# A minibinder on the surface of a glutathione transferase

The surface covered by this 68-residue minibinder belongs to a glutathione transferase from the BOP clade of grasses. It is built mostly from helices, with an adjoining loop and strand, and it combines broad hydrophobic patches with an acidic edge.

Target sequence: MAPAKVYGPVMSTNVLRILLCLEEVGAEYEVVPVDMSTGEHKRPPHTALNPFGQVPAFQDGDLTLFVESKHFDIAMSPIIFQCFIIPMFKGGATDMAVVNENIEKLKKALEVYEAQLSKSKYLAGDFISLADISHFPTIYYLLASAHASVLEAYPHAKAWVADIMRGQV

Starting binder sequence: MRFFILYFIAQYIFANSDDPEEAIRTMEEALDDAERRFPGDEDLRREIEKIRRILKTLKKAVRRMERQ

Backbone model:
Amino acid sequence: MAPAKVYGPVMSTNVLRILLCLEEVGAEYEVVPVDMSTGEHKRPPHTALNPFGQVPAFQDGDLTLFVESKHFDIAMSPIIFQCFIIPMFKGGATDMAVVNENIEKLKKALEVYEAQLSKSKYLAGDFISLADISHFPTIYYLLASAHASVLEAYPHAKAWVADIMRGQV
Amino acid sequence: MRFFILYFIAQYIFANSDDPEEAIRTMEEALDDAERRFPGDEDLRREIEKIRRILKTLKKAVRRMERQ
């Protein structure tokens, strides 16, 4: 099988998210770096997920939902850091002002997900894709946190979370 | 049980650094520290191996970028 080629800035959290997904499915991959020094912002449109030698997994809808996945991760990263990393590695107390601020951001991302998931079983359609799978690490820690109840206001997102956690692909 | 905490540490380091080589080195040091703190944790060991493979790939990409 030819390695998947992941195009993007080496420091991109989107690239890290894709590489983690590729590791979880046992795919081979390489990174083709994109130079951000040009000043003109150009997202790499070509992200290859190729556990079976096929490319690509993205379409126009997937690209939009991939950007919304970034907003979900941006909200969740400070919550995970405060609730798990600081207590586990630094021995410090959780900063609830940071947590609460990012819970509000998470609610905004979930509103978008709720609307999309009311129309389809998964974020990119009635089929599971990278758009869904890439959420697994953040969802895992949301459910492990004291803040899982945020999902109660979003029944389609809640069902989607349960499906992803049950059906690991 | 999956153990993803090191992945989120990597996200944090990379989001707060402008130097790819230093960010990678910092993350490598964090992996070594985690391995020392939690010896014998099989789930953690598997996560460390996955992140090390990712970092190796990113190092190759950084070196390719610098040679150009």
């Amino acid at each position: 099988m030819a390695p998947a080629k992941v195009y993007g800035p080496v420091m991109s959290t989107n690239v890290l998210r894709i590489l983690l997904c590729l590791e979880e499915v046992g795919a081979e991959y390489e990174v083709v770096p994109v130079d951000m020094s040009t000043g003109e912002h150009k997202r790499p449109p070509h992200t290859a997920l190729n556990p079976f030698g096929q490319v690509p997994a993205f379409q126009d809808g997937d690209l939009t939902l991939f950007v919304e996945s970034k907003h979900f991760d941006i909200a969740m990263s400070p919550i995970i850091f405060q609730c798990f990393i600081i207590p586990m590695f630094k021995g410090g107390a959780t900063d609830m002002a940071v947590v609460n601020e990012n819970i509000e951001k998470l609610k905004k991302a979930l509103e978008v997900y709720e609307a999309q998931l009311s129309k389809s079983k998964y974020l990119a359609g009635d089929f599971i894709s990278l758009a869904d799978i890439s959420h697994f690490p953040t969802i895992y820690y949301l459910l492990a946190s004291a803040h899982a109840s945020v999902l109660e206001a979003y029944p389609h997102a809640k069902a989607w979370v349960a499906d992803i956690m049950r059906g690991q692909v | 049980m999956r153990f993803f905490i090191l992945y989120f540490i990597a996200q944090y380091i990379f989001a707060n650094s402008d130097d790819p080589e230093e960010a990678i080195r910092t993350m490598e040091e964090a992996l070594d520290d985690a391995e020392r703190r939690f010896p014998g944790d099989e789930d953690l060991r598997r996560e460390i191996e996955k992140i090390r493979r990712i970092l190796k790939t990113l190092k190759k990409a950084v070196r390719r970028m610098e040679r150009q």

The binder's opening loop and helix 1 lie against target residues I80, F81, I85, M88 and F89 and the stretch from F136 to Y141. Helix 2 touches target M11 and F89. Helix 3 runs past the target's acidic E23 and E24 and along its strand from Y29 to P33.

Every structure and outcome here reflects a model's prediction rather than a laboratory measurement. Each variant carries mutations in the working design, meaning the best binder so far.

## 1. F14Y

The model says F14Y weakens the interface. Binder F14, in helix 1, rests against target M11 and L16, whereas the tyrosine variant cannot be placed with confidence. The added hydroxyl may be poorly suited to these nonpolar neighbours. The starting sequence remains the working design.

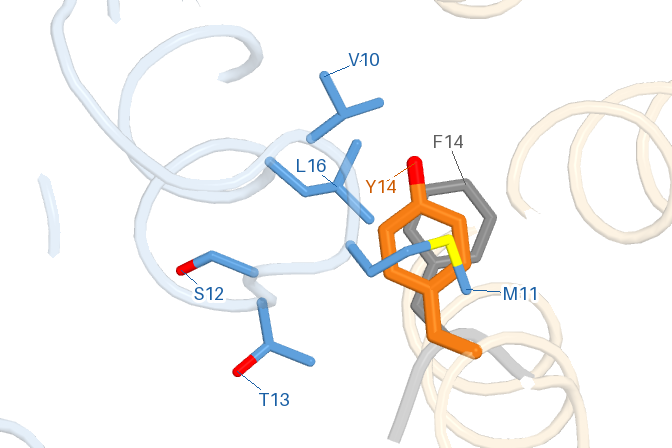
F14Y beside target M11 and L16, with the old side chain in gray, the new one in orange and target residues in blue. Each close-up shows one of several predicted models, with close polar atoms joined by dashes; the discussion ignores those that don't recur across predictions.

## 2. F8W and A61S

By the model's reckoning, the F8W and A61S variant is a weaker binder, and it is dropped. Binder F8 in helix 1 sits among target I80, P137, T138 and Y141, while A61 in helix 3 meets target V31 and P33. The variant has no reliable pose, so crowding by tryptophan and a polarity mismatch at serine are both only possibilities.

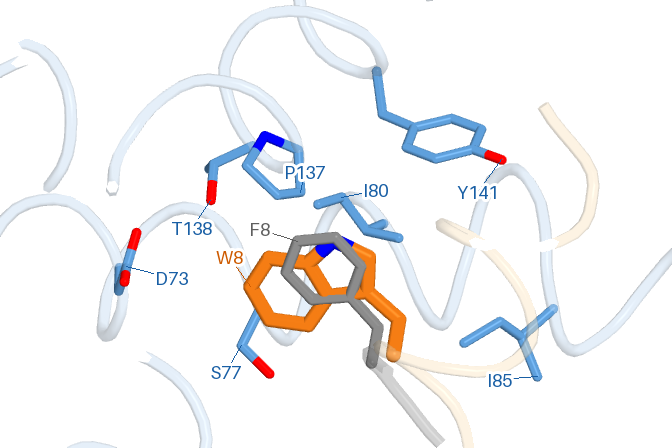
F8W among target I80, P137, T138 and Y141.

## 3. F3K and I9Y

The F3K and I9Y variant shows better predicted binding. In the opening loop, position 3 exchanges contact with target M88 for a hydrogen bond from its backbone to target Y141, while binder I5 loses such a bond. In helix 1, I9 reaches only target F89, but tyrosine spans F81, I85 and F89. Binder L6 and A34 also gain contact with F89.

Fuller coverage of this hydrophobic patch plausibly helps, although neither mutation is tested alone. Both enter the working design.

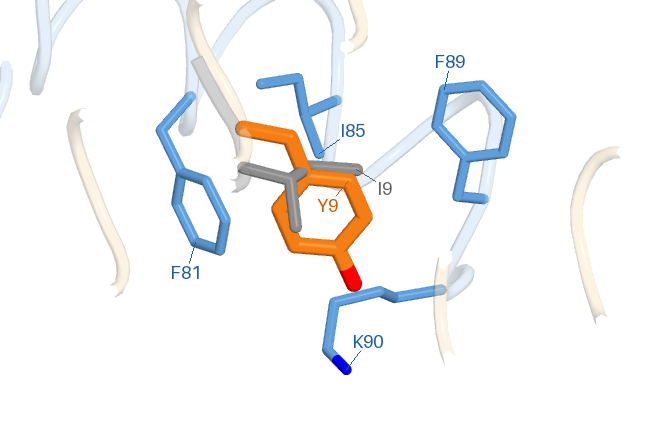
I9Y beside target F81, I85 and F89.

## 4. I5M and T57Y

Together, I5M and T57Y are predicted to make the binder hold the target less well. Methionine in helix 1 keeps isoleucine's contacts with target I85, M88, F89 and Y141 and adds F84. In helix 3, threonine lies along target Y29, E30 and V31, but tyrosine retains only Y29. A poorer fit to the strand may be responsible, as may the loss of binder A34 and R37 packing against target F89. Neither mutation is kept.

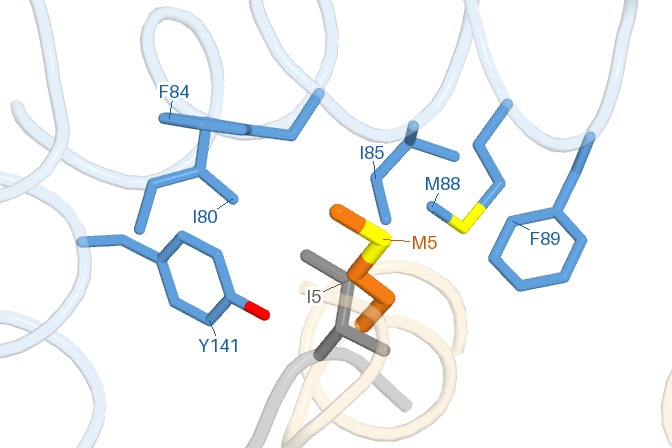
I5M among target F84, I85, M88, F89 and Y141.

## 5. R2F and K50A

With R2F and K50A in place, the binder is expected to underperform the working design, which stands. Loop position 2 touches target M88 as either residue. Alanine in helix 3 keeps lysine's contact with target E23 but gives up its salt bridge to E24. Each mutation removes a positive charge, and this variant cannot separate their effects.

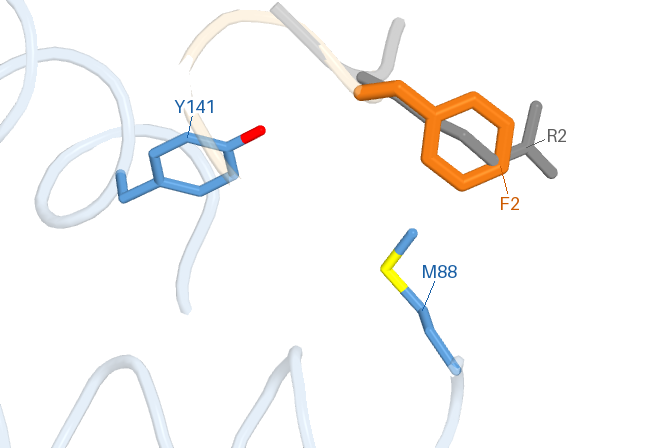
R2F near target M88 and Y141.

## 6. T57D

With T57D, modelled binding suffers. Aspartate keeps contact with target Y29 but loses E30 and V31, just as tyrosine does. Threonine's compact, branched shape seems to suit this strand, and a negative charge near target E30 may add a further penalty. T57 stays.

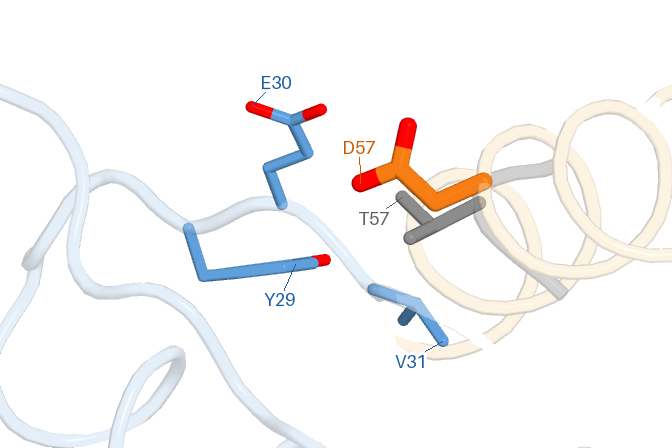
T57D against target Y29, E30 and V31.

## 7. F8N

The model says F8N strengthens the interface. Phenylalanine offers only nonpolar packing against target I80, P137, T138 and Y141. Asparagine still touches I80 and forms hydrogen bonds to T138 and the backbone of P137. Nearby, binder Y7 gains contact with target P137, and binder Y12 with target S77.

This apparently hydrophobic site thus contains polar groups, which a small amide probably satisfies better than a ring can. N8 joins the working design.

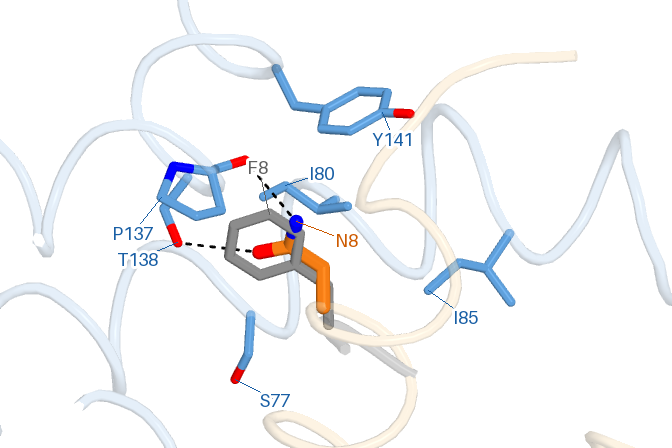
F8N among target I80, P137, T138 and Y141.

## 8. R2F

By the model's reckoning, R2F alone gives a weaker binder. Arginine here only grazes target Y141, while phenylalanine settles against M88. Elsewhere, binder N8 loses its hydrogen bond to target T138, and binder Y12 and F38 lose target S77 and M88, respectively. The new loop contact may come at the expense of how the rest of the binder sits. R2 is retained.

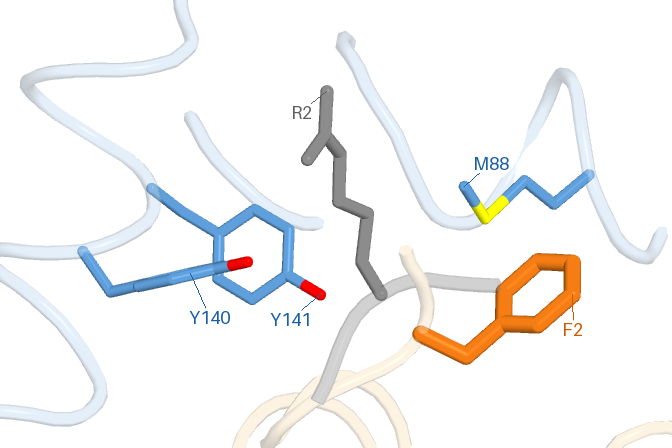
R2F near target M88, Y140 and Y141.

## 9. F4I and A61H

The F4I and A61H variant shows poorer predicted binding and is set aside. Loop position 4 keeps target F136 and P137 but trades L20 for Y140. Histidine preserves alanine's contacts with target V31 and P33 and adds a hydrogen bond to the V31 backbone. Binder Y7 leaves target L16 and R17 and bonds to E24. New hydrogen bonds evidently do not guarantee a gain, and the contacts single out neither mutation.

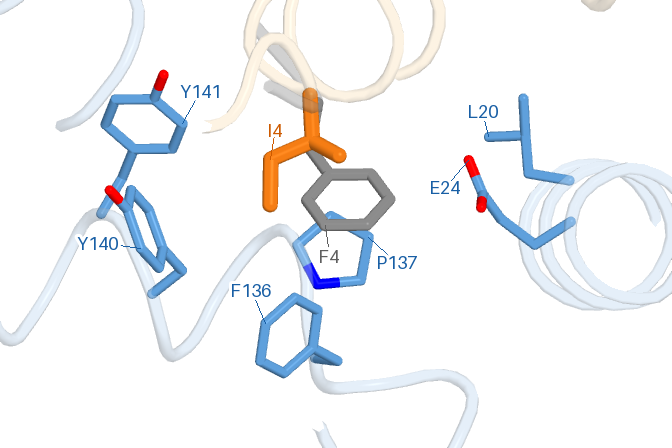
F4I among target L20, F136, P137 and Y140.

## 10. D33W and R37D

D33W and R37D make little difference to computed binding. In helix 2, D33 only brushes target F89, while R37 lies against it and hydrogen-bonds to its backbone. Neither replacement keeps a consistent contact with the target, which suggests that these interactions are dispensable. The working design is unchanged.

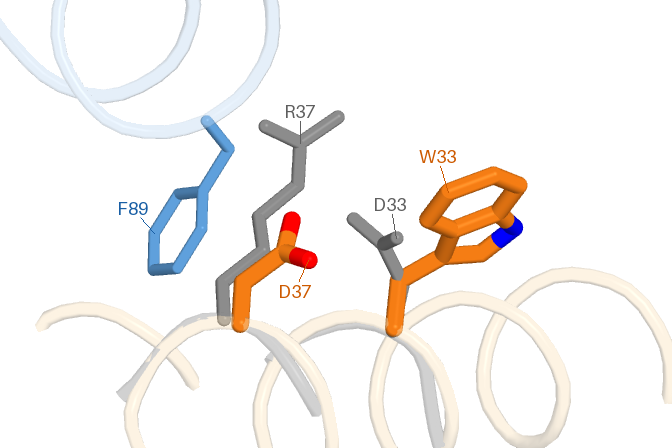
R37D and D33W near target F89.

## 11. A10P and A61V

With A10P and A61V in place, the binder is predicted to fall far short of the working design. Binder A10 scarcely meets target L16, A61 lies against target V31 and P33, and the variant yields no trustworthy pose. Proline lacks the backbone NH that a helix needs and probably disrupts helix 1, although valine could also crowd the target strand. Both are discarded.

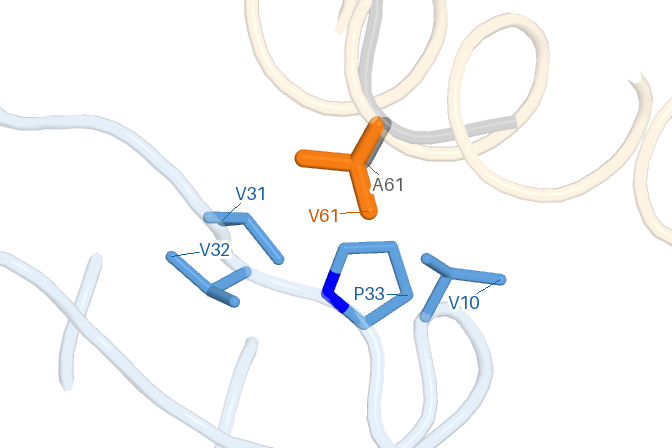
A61V near target V31 and P33, with the variant laid onto the earlier design's pose.

## 12. A34M

With A34M, predicted binding declines. This helix 2 position touches target F89 as either residue, but with methionine, binder R37 stops packing against F89 and binder F38 loses target M88. The longer side chain may displace its neighbours without finding a new partner of its own. A34 stays.

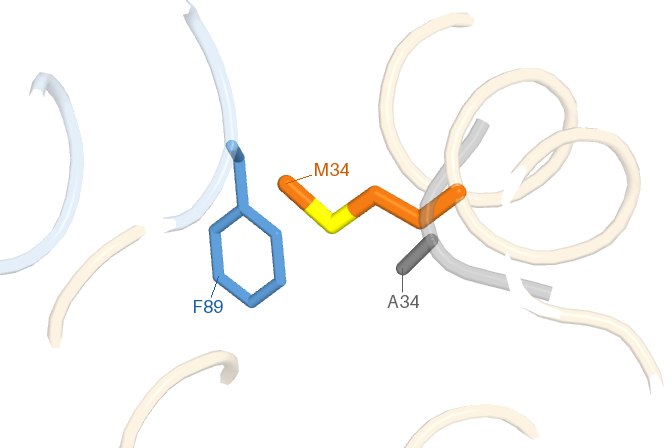
A34M beside target F89.

## 13. N8F and Y12H

The model says N8F with Y12H weakens the interface. Restoring phenylalanine removes the hydrogen bonds to target P137 and T138. One helical turn away, binder Y12 covers target S77, P78 and F81, whereas histidine reaches only F81. Binder Q11 also switches its hydrogen bond from target T13 to S77. The result agrees with the earlier preference for N8, though histidine may contribute. Neither mutation is kept.

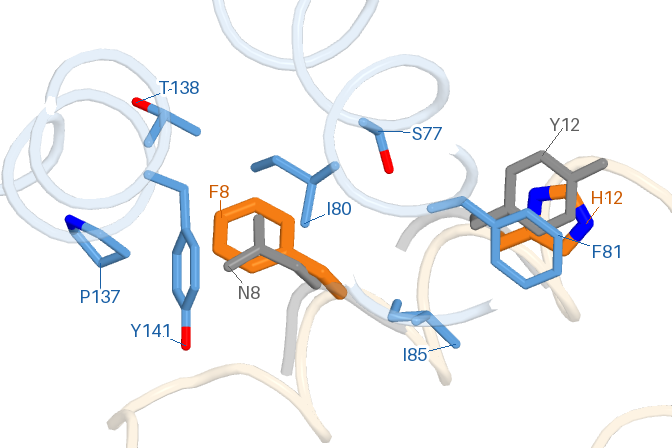
N8F and Y12H among target S77, I80, F81, P137 and T138.

## 14. N8F and F14I

By the model's reckoning, the N8F and F14I variant is a far weaker binder, and it is dropped. Position 8 again loses its hydrogen bonds. Binder F14 touches only target M11 at this stage, while isoleucine meets M11, S12, T13 and L16. Binder E47 also comes near target E24, a like charge. The wider contact at position 14 may reflect a shifted fit, but the contacts do not fully explain so large a loss.

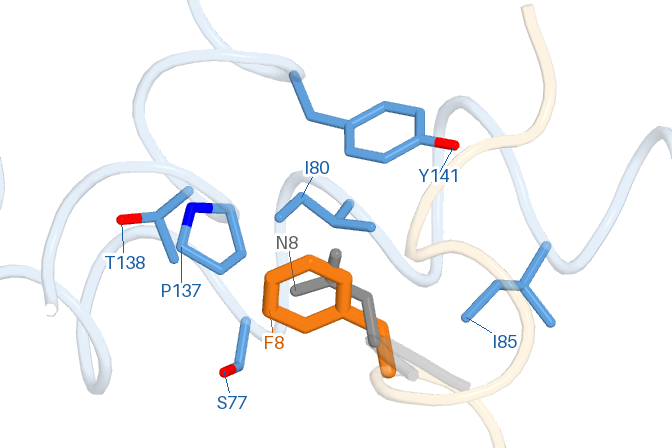
N8F among target I80, P137, T138 and Y141.

## 15. I5K and A15E

The I5K and A15E variant shows much poorer predicted binding. Lysine keeps isoleucine's contacts with target I85, M88 and Y141 but loses F89. Further along helix 1, A15 skims target S77, whereas glutamate lies against T13. Binder N8 loses its hydrogen bonds, and binder Q11 loses its bond to the target T13 backbone. Burying either new charge could be costly enough to unseat the helix. Neither is carried forward.

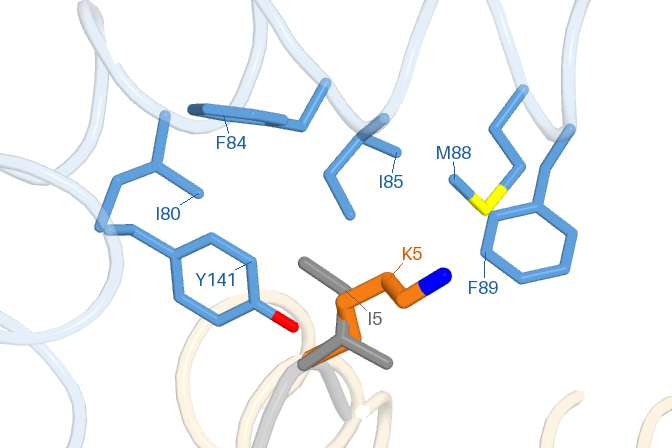
I5K among target I85, M88, F89 and Y141.

## 16. K50A and R64K

K50A and R64K together are predicted to make the binder hold the target better. Both lie in helix 3. Alanine keeps contact with target E23 but loses the salt bridge to E24. R64 pairs with target E30 and bonds to the V31 backbone, while lysine hardly reaches E30.

These losses do not explain the gain, although exposed salt bridges often contribute little because water competes for them. Both mutations enter the working design. Since R2F is unfavorable alone, it may account for the earlier setback when paired with K50A.

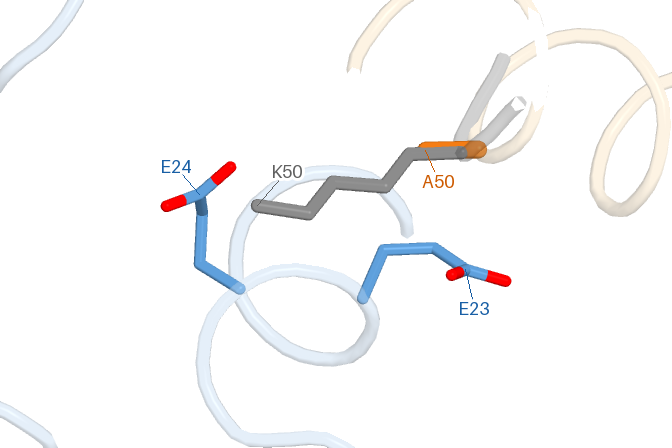
K50A beside target E23 and E24.

## 17. K3G and L6I

With K3G and L6I in place, the modelled binder underperforms the working design. Position 3 loses its backbone hydrogen bond to target Y141, which bonds instead to the backbones of binder F4 and I5. In helix 1, leucine rests on target F89, but isoleucine only just reaches it. A looser loop, the branching of isoleucine near the backbone, or both may be responsible. K3 and L6 stay.

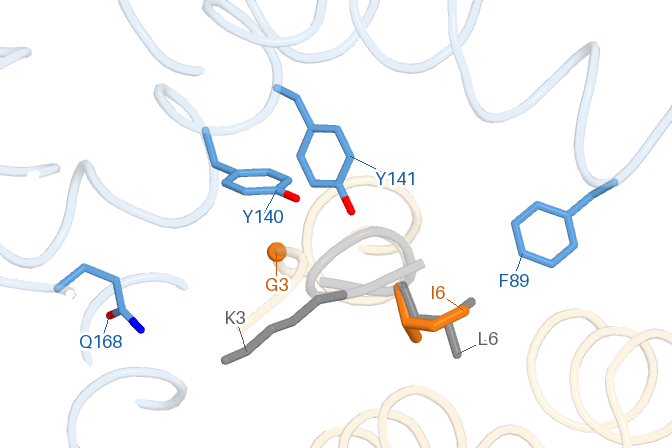
K3G and L6I near target F89, Y140 and Y141.

## 18. K60R and M65Q

With K60R and M65Q, predicted binding is essentially unaffected. Position 60 in helix 3 has no lasting target contact as either residue, and glutamine at 65 touches target P33 as methionine does. Both sites seem tolerant of these similarly sized replacements. The working design stays as it is.

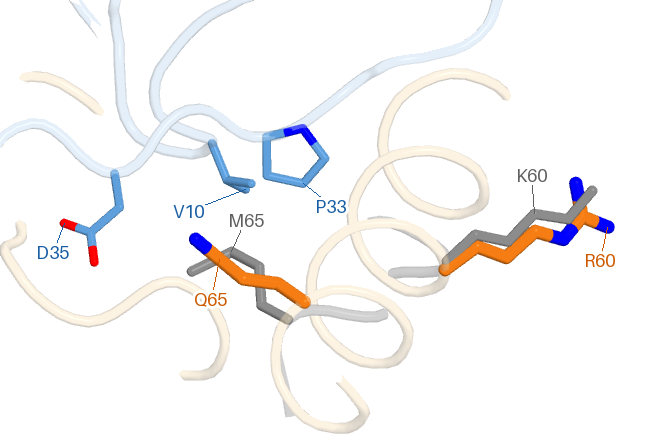
M65Q and K60R with target V10, P33 and D35.

## The final design

The best design overall is variant 16, which carries F3K, F8N, I9Y, K50A and R64K. It is predicted to bind far better than the starting design, and its interface is modelled with confidence.

Final binder sequence: MRKFILYNYAQYIFANSDDPEEAIRTMEEALDDAERRFPGDEDLRREIEAIRRILKTLKKAVRKMERQ

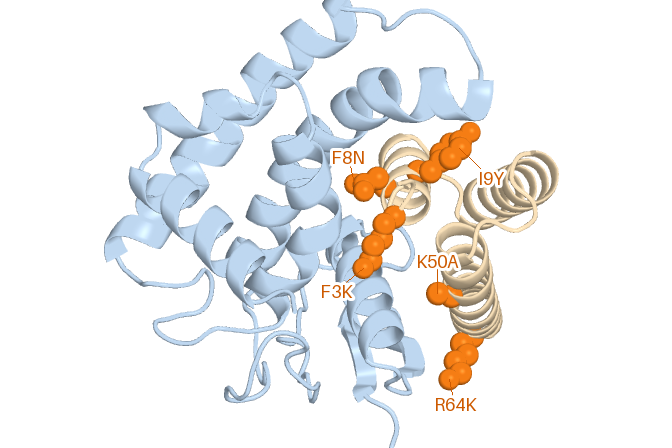
The whole final complex, with the target in pale blue, the binder in pale orange and side chains that differ from the start as orange spheres.

## What this target wants from a binder

The predictions favor an interface carried largely by helix 1. Binder I5, L6, Y9 and Y12 supply aliphatic and aromatic side chains for the target patch formed by F81, I85, M88 and F89, with a small A34 alongside. Position 8 is best served by a small polar amide that can bond to target T138 and the P137 backbone. Binder Q11 bonds to the target T13 backbone, and position 14 favors phenylalanine over tyrosine against target M11 and L16. In the opening loop, F4 covers target F136 and P137, and the K3 backbone bonds to target Y141.

Along helix 3, the favored design sets hydrophobic I54 against target L16, L19 and L20, and compact T57 and A61 against the strand. Every variant replacing A61 fares worse, though each carries another mutation. The salt bridges from binder positions 50 and 64 appear unnecessary.

The predictions disfavor phenylalanine at binder position 2, methionine at 34 and aspartate at 57. The largest predicted losses come from paired mutations that include a proline in helix 1, new charges at 5 and 15, or the replacement of both N8 and F14. They favor keeping that helix intact, with hydrophobic side chains against the target's nonpolar patches and polar ones where a hydrogen-bonding partner is within reach.